# Mutating a minibinder against a MarR family transcriptional regulator

The starting design is a 66-residue, two-helix minibinder that lies against a MarR family transcriptional regulator from Natronomonas.

Target: MSTDDPVELGVQLLARLEHAELSLPELIDRIETVSTHPETTRAILEEAERRGHISRDGETVKPVSGQFLSFESEVVTRGGEFECRRCGASISTGYFMKLEAGEHGPFGSSCIRKVTGRE

Starting design: NEEKEREIEEIVERIEEQTRAVREFYERVSSRGSFSRGDAKKLIKMLERLIFYLLMLIDLIRELLQ

The predicted pose of the binder on its target:
Amino acid sequence: MSTDDPVELGVQLLARLEHAELSLPELIDRIETVSTHPETTRAILEEAERRGHISRDGETVKPVSGQFLSFESEVVTRGGEFECRRCGASISTGYFMKLEAGEHGPFGSSCIRKVTGRE
Amino acid sequence: NEEKEREIEEIVERIEEQTRAVREFYERVSSRGSFSRGDAKKLIKMLERLIFYLLMLIDLIRELLQ
Repeated sequence: MSTDDPVELGVQLLARLEHAELSLPELIDRIETVSTHPETTRAILEEAERRGHISRDGETVKPVSGQFLSFESEVVTRGGEFECRRCGASISTGYFMKLEAGEHGPFGSSCIRKVTGRE
Repeated sequence: NEEKEREIEEIVERIEEQTRAVREFYERVSSRGSFSRGDAKKLIKMLERLIFYLLMLIDLIRELLQ
């Protein structure tokens, strides 16, 4: 049994984005928090498009989110020593997204907002 | 069609930008005279993104052959 399915985790991440619009590099920046392997990043993009979570016209990507992530109930924080999955910075408080496929993180507070498009 | 050609041009531009970024990063590391494990991980990540753009370009070109 796979307990780490990066394609499903990435697709679920993209289903929760709040951005009105992203460039392709910006979208890839979010996907790369899950996996940097090109075949995996390609699979995440293709499957998210197939499921209708994003709409892409060349370099312009528009998330088609029906339900944004609730920071009150779907984000958990933990104290410790972490490296942010987006920027690599050392952080003492890690933010984790509770996705159906598993927890995704850790992130710093600013990076989790950037990744999801919250404010 | 014109939309497909626009998509191809955009990806080619991203490939050029990413290739330049790889070269500039390597030149900075070389000029410092050291090449850490962190430098290697960053370079690999940059190359993986370049490969992703190349795969997208290949897919777009194959669609033109249809």

The binder's first helix runs past the target's Pro25, Asp57 and Glu59. Its second helix covers a largely helical surface, with binder Phe52 nestled among target Ile28, Thr41, Arg42 and Leu45. All structures and outcomes here come from computation, not experiment. Each step mutates the reference, meaning the best design so far.

## Glu48 to Tyr, Arg49 to Leu, Phe52 to Asn, Asp59 to Tyr

Are these four mutations predicted to improve on the starting design? No, they are a large step backward, and no reliable pose emerges. Originally, Glu48 hydrogen-bonds to target Thr36, while Arg49 and Asp59 form salt bridges with target Glu32 and Arg42. Removing those charges while making Phe52 small and polar may strip away too much at once.

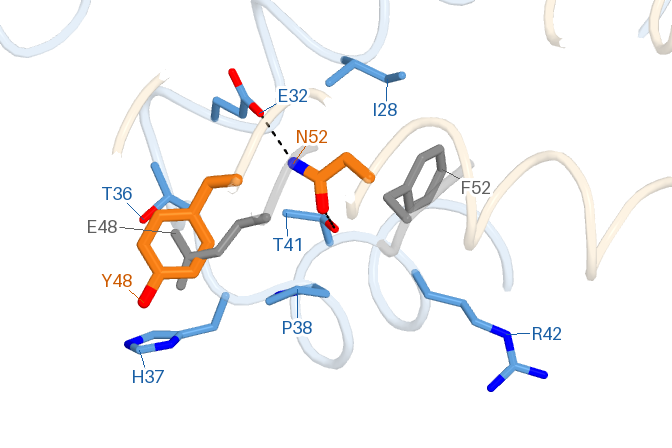
Phe52 to Asn and Glu48 to Tyr near target Ile28, Thr36 and Arg42, with old side chains gray, new ones orange and target residues blue. The close-ups each come from a single predicted structure, whose polar contacts are dashed; a bond that most other predictions lack is treated as absent in the text.

## Tyr53 to His

Does predicted binding rise when Tyr53 becomes His? No, it falls. The tyrosine rests on target Leu24, which a smaller, more polar ring may cover less well, though the variant's pose is too uncertain to tell.

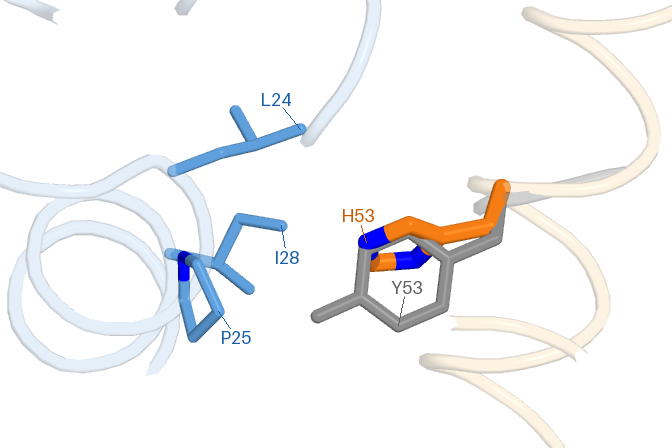
Tyr53 to His, overlaid on the earlier pose, near target Leu24, Pro25 and Ile28.

## Glu48 to Arg

Is Glu48 to Arg worth making? Probably, yes: a large gain is predicted, and this becomes the reference. Like the glutamate, the arginine hydrogen-bonds to target Thr36 and lies against Thr36 and Pro38, while binder Tyr53 leaves target Leu24. These contacts do not explain the gain. Positive charge may simply suit a surface this rich in acidic residues.

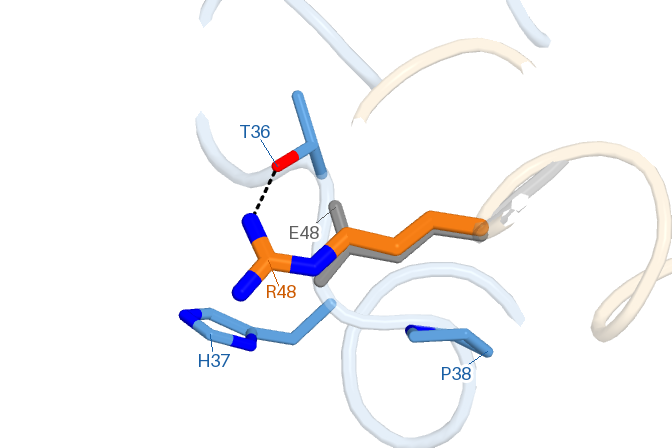
Glu48 to Arg beside target Thr36, His37 and Pro38.

## Glu7 to Asn, Arg48 to Val, Met56 to Ile, Asp59 to Lys

Is this combination expected to beat the reference? No, it is far worse, with no dependable pose. Valine cannot supply Arg48's side-chain hydrogen bond, and lysine cannot replace Asp59's salt bridge to target Arg42. Glu7 and Met56, which touched target Gly58 and Leu24, change too, so the cause stays open.

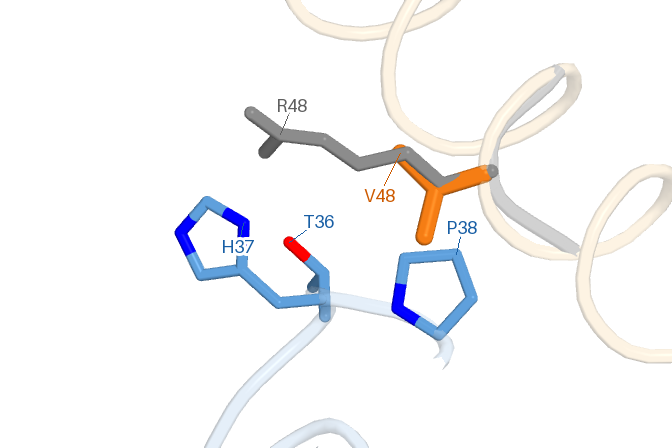
Arg48 to Val, overlaid on the earlier pose, near target Thr36 and Pro38.

## Glu10 to Val, Arg49 to Thr

Does modelled binding rise with this pair? No, it drops sharply, and the binder cannot be placed with confidence. Glu10 hydrogen-bonds to the backbone of target Glu59, and Arg49 lies on target Ile28 while bridging to Asp29 and Glu32. Short, uncharged replacements probably keep neither link.

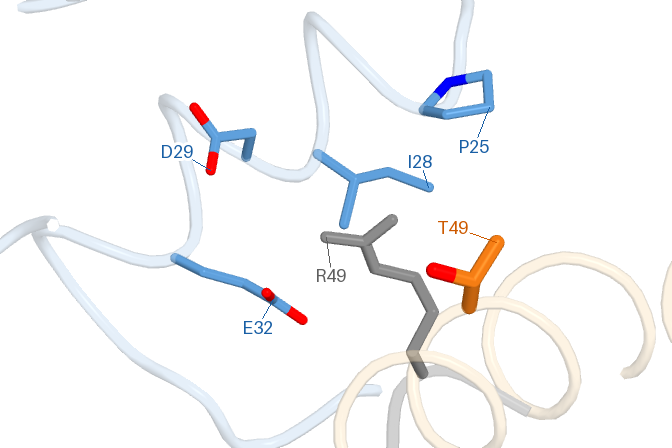
Arg49 to Thr near target Ile28, Asp29 and Glu32.

## Glu13 to Arg, Val22 to Ile, Arg48 to Gln, Met56 to Leu

Are these four worth making together? Probably not; binding is predicted to fall. Binder positions 13 and 22 make no lasting contact before or after. Leu56 trades target Leu24 for Leu45, which binder Phe52 also touches. Gln48 keeps the arginine's contacts, so its missing charge is a plausible, unproven cause.

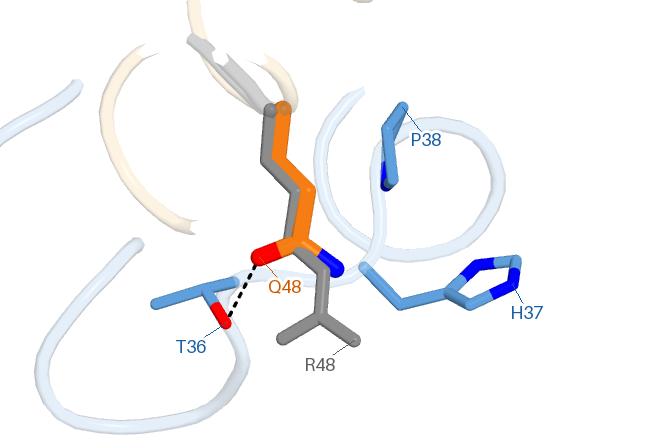
Arg48 to Gln beside target Thr36 and Pro38.

## Asp59 to Lys

Is Asp59 to Lys alone a predicted improvement? No, it is a step backward. The aspartate pairs with target Arg42 but sits near the like-charged Glu46. Lysine touches Glu46 without forming a salt bridge, and binder Tyr53 picks up target Ile28. The Arg42 pairing apparently matters more than relieving the repulsion.

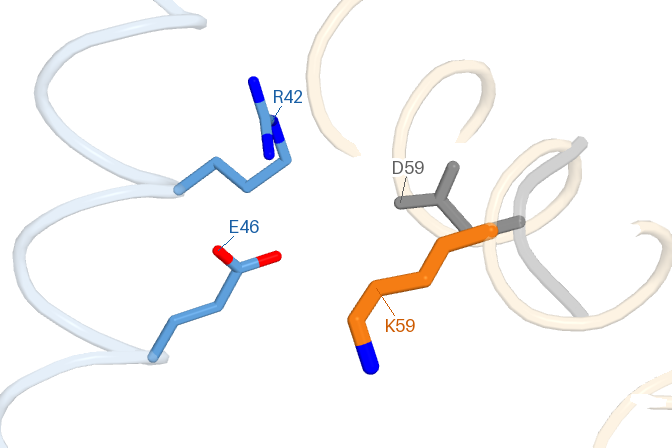
Asp59 to Lys near target Arg42 and Glu46.

## Arg48 to Ser, Phe52 to Met

Does computed binding rise with these two? No, it falls steeply. Ser48 touches target Pro38 but no longer reaches Thr36. Met52 keeps the phenylalanine's neighbors and adds target Leu45, and binder Tyr53 and Met56 gain hydrophobic contacts. With packing preserved, suspicion falls on losing Arg48's charge and hydrogen bond.

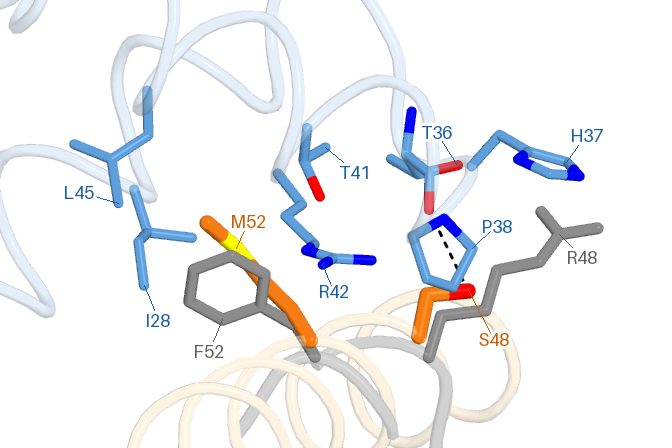
Phe52 to Met and Arg48 to Ser near target Ile28, Thr36, Pro38 and Leu45.

## Glu7 to Gln, Leu55 to Met

Is this pair worth having? Probably, yes: a gain is predicted, and both carry forward. Gln7 keeps contact with target Gly58 without placing a negative charge near Asp57. Where Leu55 only grazed target Pro38 and Arg42, the longer methionine settles against both and Glu39. Binder Tyr53 also regains target Leu24. Either mutation could be responsible.

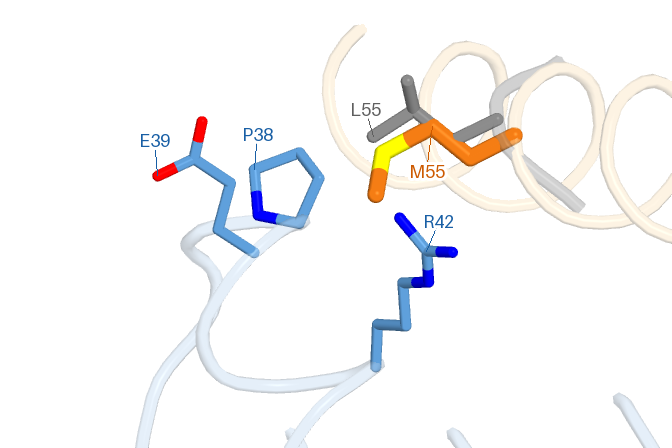
Leu55 to Met beside target Pro38, Glu39 and Arg42.

## Phe52 to Leu

Is Phe52 to Leu expected to improve on the reference? No, the two are roughly equal, so Phe52 stays. Leucine holds target Ile28, Thr41 and Arg42 but lets go of Leu45. Binder Tyr53 gains target Ile28, while the first helix loses some contacts, including Arg14's salt bridge. An aromatic ring seems optional here.

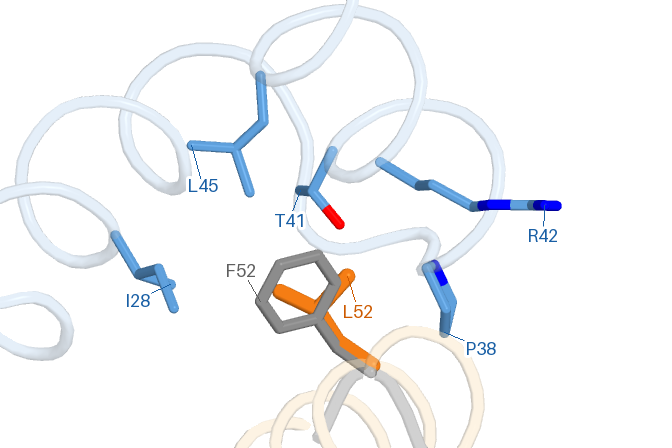
Phe52 to Leu among target Ile28, Thr41, Arg42 and Leu45.

## Glu3 to Arg, Arg14 to Leu

Does predicted binding rise after these mutations? Yes, and the variant becomes the reference. Arg3 turns a repulsion with target Asp57 into a salt bridge. Leu14 gives up the arginine's bridge to target Glu59 but still touches it and Pro25, and adds Leu24, which binder Tyr53 leaves. Better charge matching and hydrophobic cover may both contribute.

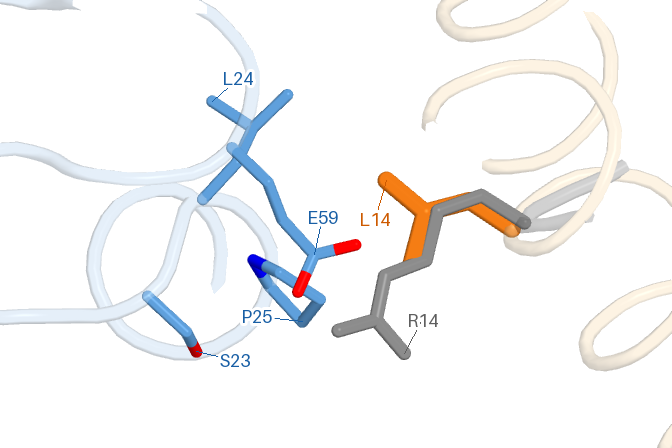
Arg14 to Leu near target Leu24, Pro25 and Glu59.

## Arg3 to Lys, Met55 to Lys

Are two lysines worth it here? Probably not; weaker binding is predicted. Lys3 only brushes target Asp57, losing the salt bridge. Lys55 forms one with target Glu39 but gives up methionine's packing on Pro38 and Arg42. The new charge pair apparently cannot repay these losses.

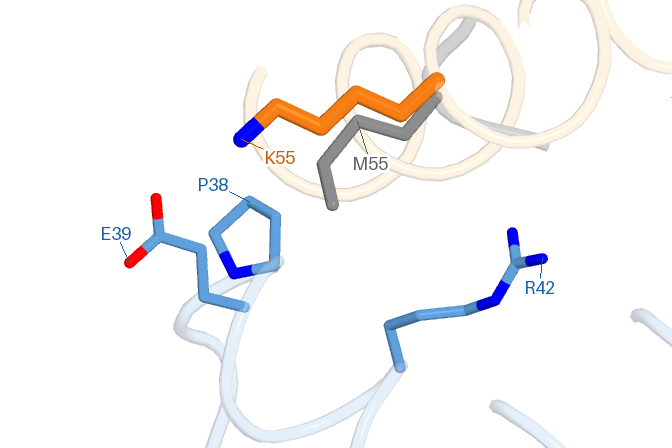
Met55 to Lys near target Pro38, Glu39 and Arg42.

## Lys45 to Leu, Met55 to Asp

Is this variant a predicted improvement? No, it is a setback. Binder Leu45 stays on target Thr36 but loses the lysine's salt bridge to Glu32. Asp55 hardly reaches target Arg42 and abandons Pro38 and Glu39, as might be expected of a short, charged side chain. Binder Tyr53's new contact with target Ile28 does not compensate.

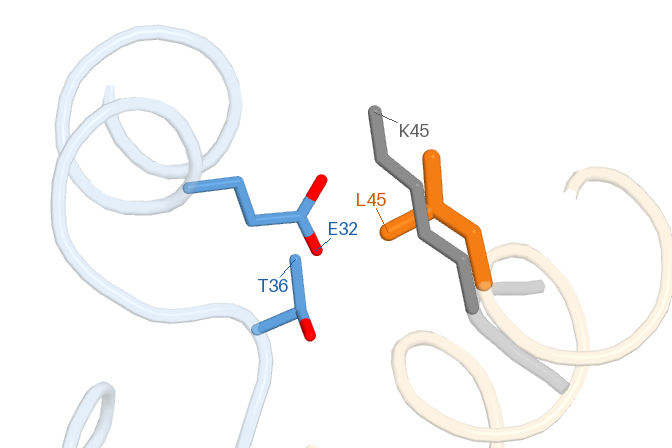
Lys45 to Leu near target Glu32 and Thr36.

## Glu13 to Arg, Phe52 to Leu, Met56 to Leu, Arg62 to Glu

Does modelled binding rise with these four? Yes, and all enter the reference. Arg13 now forms a salt bridge with target Glu59, where the glutamate had no steady contact. Leu52 keeps the phenylalanine's partners, Leu56 moves from target Leu24 to Leu45, and binder Tyr53 gains target Ile28. Position 62 has no steady contact either way.

Arg13 and Leu56 appeared earlier in a weaker variant, which lacked Arg48 and never formed this bridge. A mutation has to be judged along with its companions.

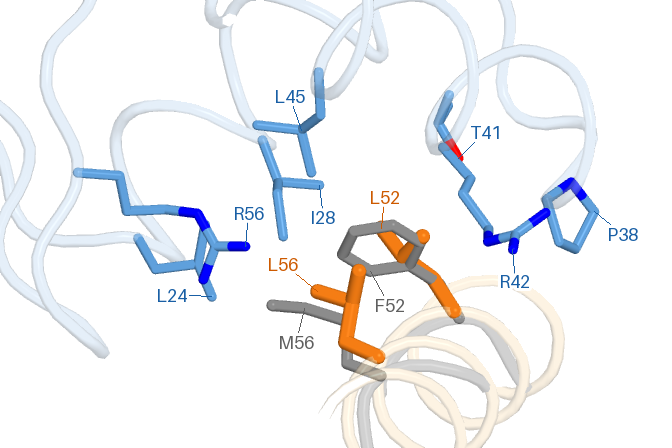
Phe52 to Leu and Met56 to Leu near target Leu24, Ile28, Arg42 and Leu45.

## Ile51 to Met, Leu56 to Val

Are these hydrophobic swaps worthwhile? Probably not; binding is expected to fall. Met51 rests on target Pro38 just as isoleucine did. Val56, however, only skims target Leu45 and Arg56, where leucine sat firmly on Leu45. Its shorter reach is the likelier cause.

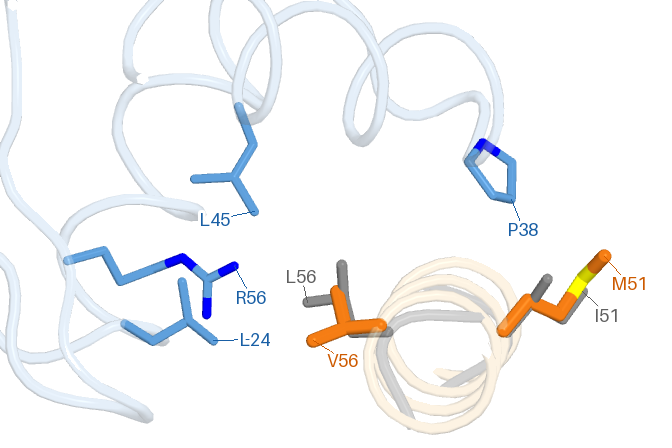
Leu56 to Val and Ile51 to Met near target Pro38, Leu45 and Arg56.

## Arg3 to Tyr, Ile51 to Glu

Is this pair predicted to outdo the reference? No, it loses ground. Tyr3 drops the salt bridge to target Asp57 and merely grazes Arg56 and Gly58. Binder Arg6 and Gln7 lose their links to Asp57 too, and Gln7 leaves Gly58. Glu51 still touches target Pro38, but brings negative charge to an acidic surface, which may add to the cost.

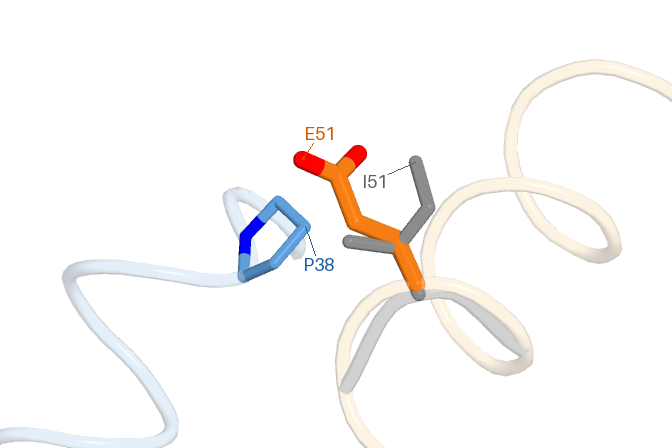
Ile51 to Glu beside target Pro38.

## Lys45 to Val

Does computed binding rise when Lys45 becomes Val? No, it stays about flat, and the reference keeps its lysine. Valine retains target Thr36 and loses the salt bridge to Glu32. That bridge seems dispensable, perhaps because binder Arg49 also pairs with Glu32. This hints that Asp55 was the costlier partner of the earlier Lys45 to Leu.

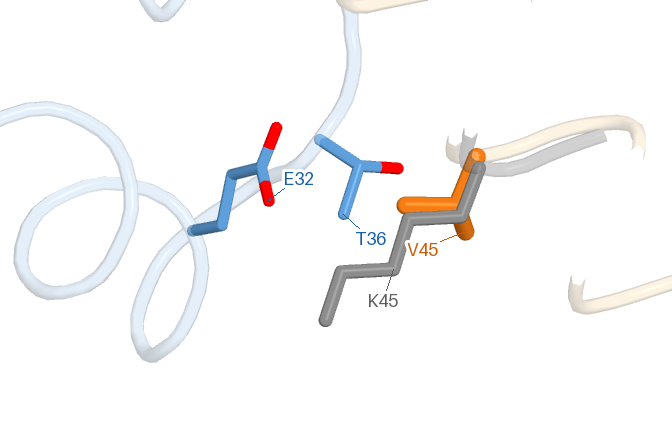
Lys45 to Val near target Glu32 and Thr36.

## What this target wants from a binder

The best design comes from the step combining Glu13 to Arg, Phe52 to Leu, Met56 to Leu and Arg62 to Glu. It also inherits Arg3, Gln7, Leu14, Arg48 and Met55. Its modelled interface is confident, and it is predicted to bind far better than the start.

Final design: NERKERQIEEIVRLIEEQTRAVREFYERVSSRGSFSRGDAKKLIKMLRRLILYLMLLIDLIEELLQ

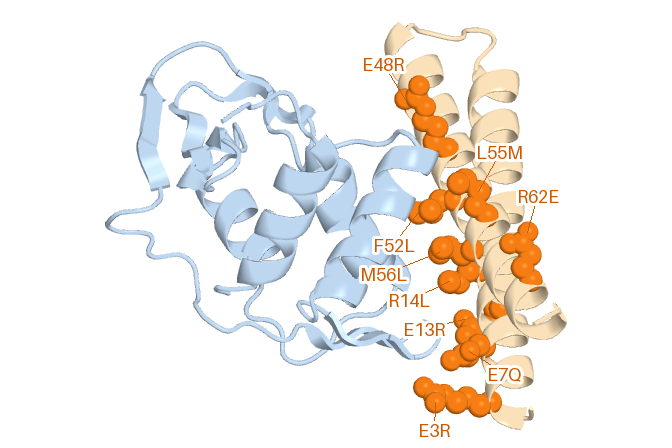
The final complex, with the target pale blue, the binder pale orange and side chains that differ from the start as orange spheres.

The predictions favor arginines facing the target's acidic surface. Arg48, over target Thr36 and Pro38, has the clearest support as a single mutation. Arg3 and Arg6 pair with target Asp57, Arg13 with Glu59, and Arg49 with Asp29 and Glu32, while binder Gln7 and Glu10 add hydrogen bonds. Positive charge is not favored everywhere: binder position 59 prefers aspartate to lysine opposite target Arg42, and position 45 does about as well with valine.

Between these polar anchors, the predictions favor hydrophobic side chains with enough reach: Leu14 on target Leu24 and Pro25, Ile51 and Met55 on Pro38, leucine or phenylalanine at 52 and Tyr53 on Ile28, and Leu56 on Leu45.

They argue against histidine at binder position 53 and, less firmly because the mutations came in groups, against replacing Arg3, Arg48 or Arg49, putting charge at 51 or 55, or shortening the side chain at 56.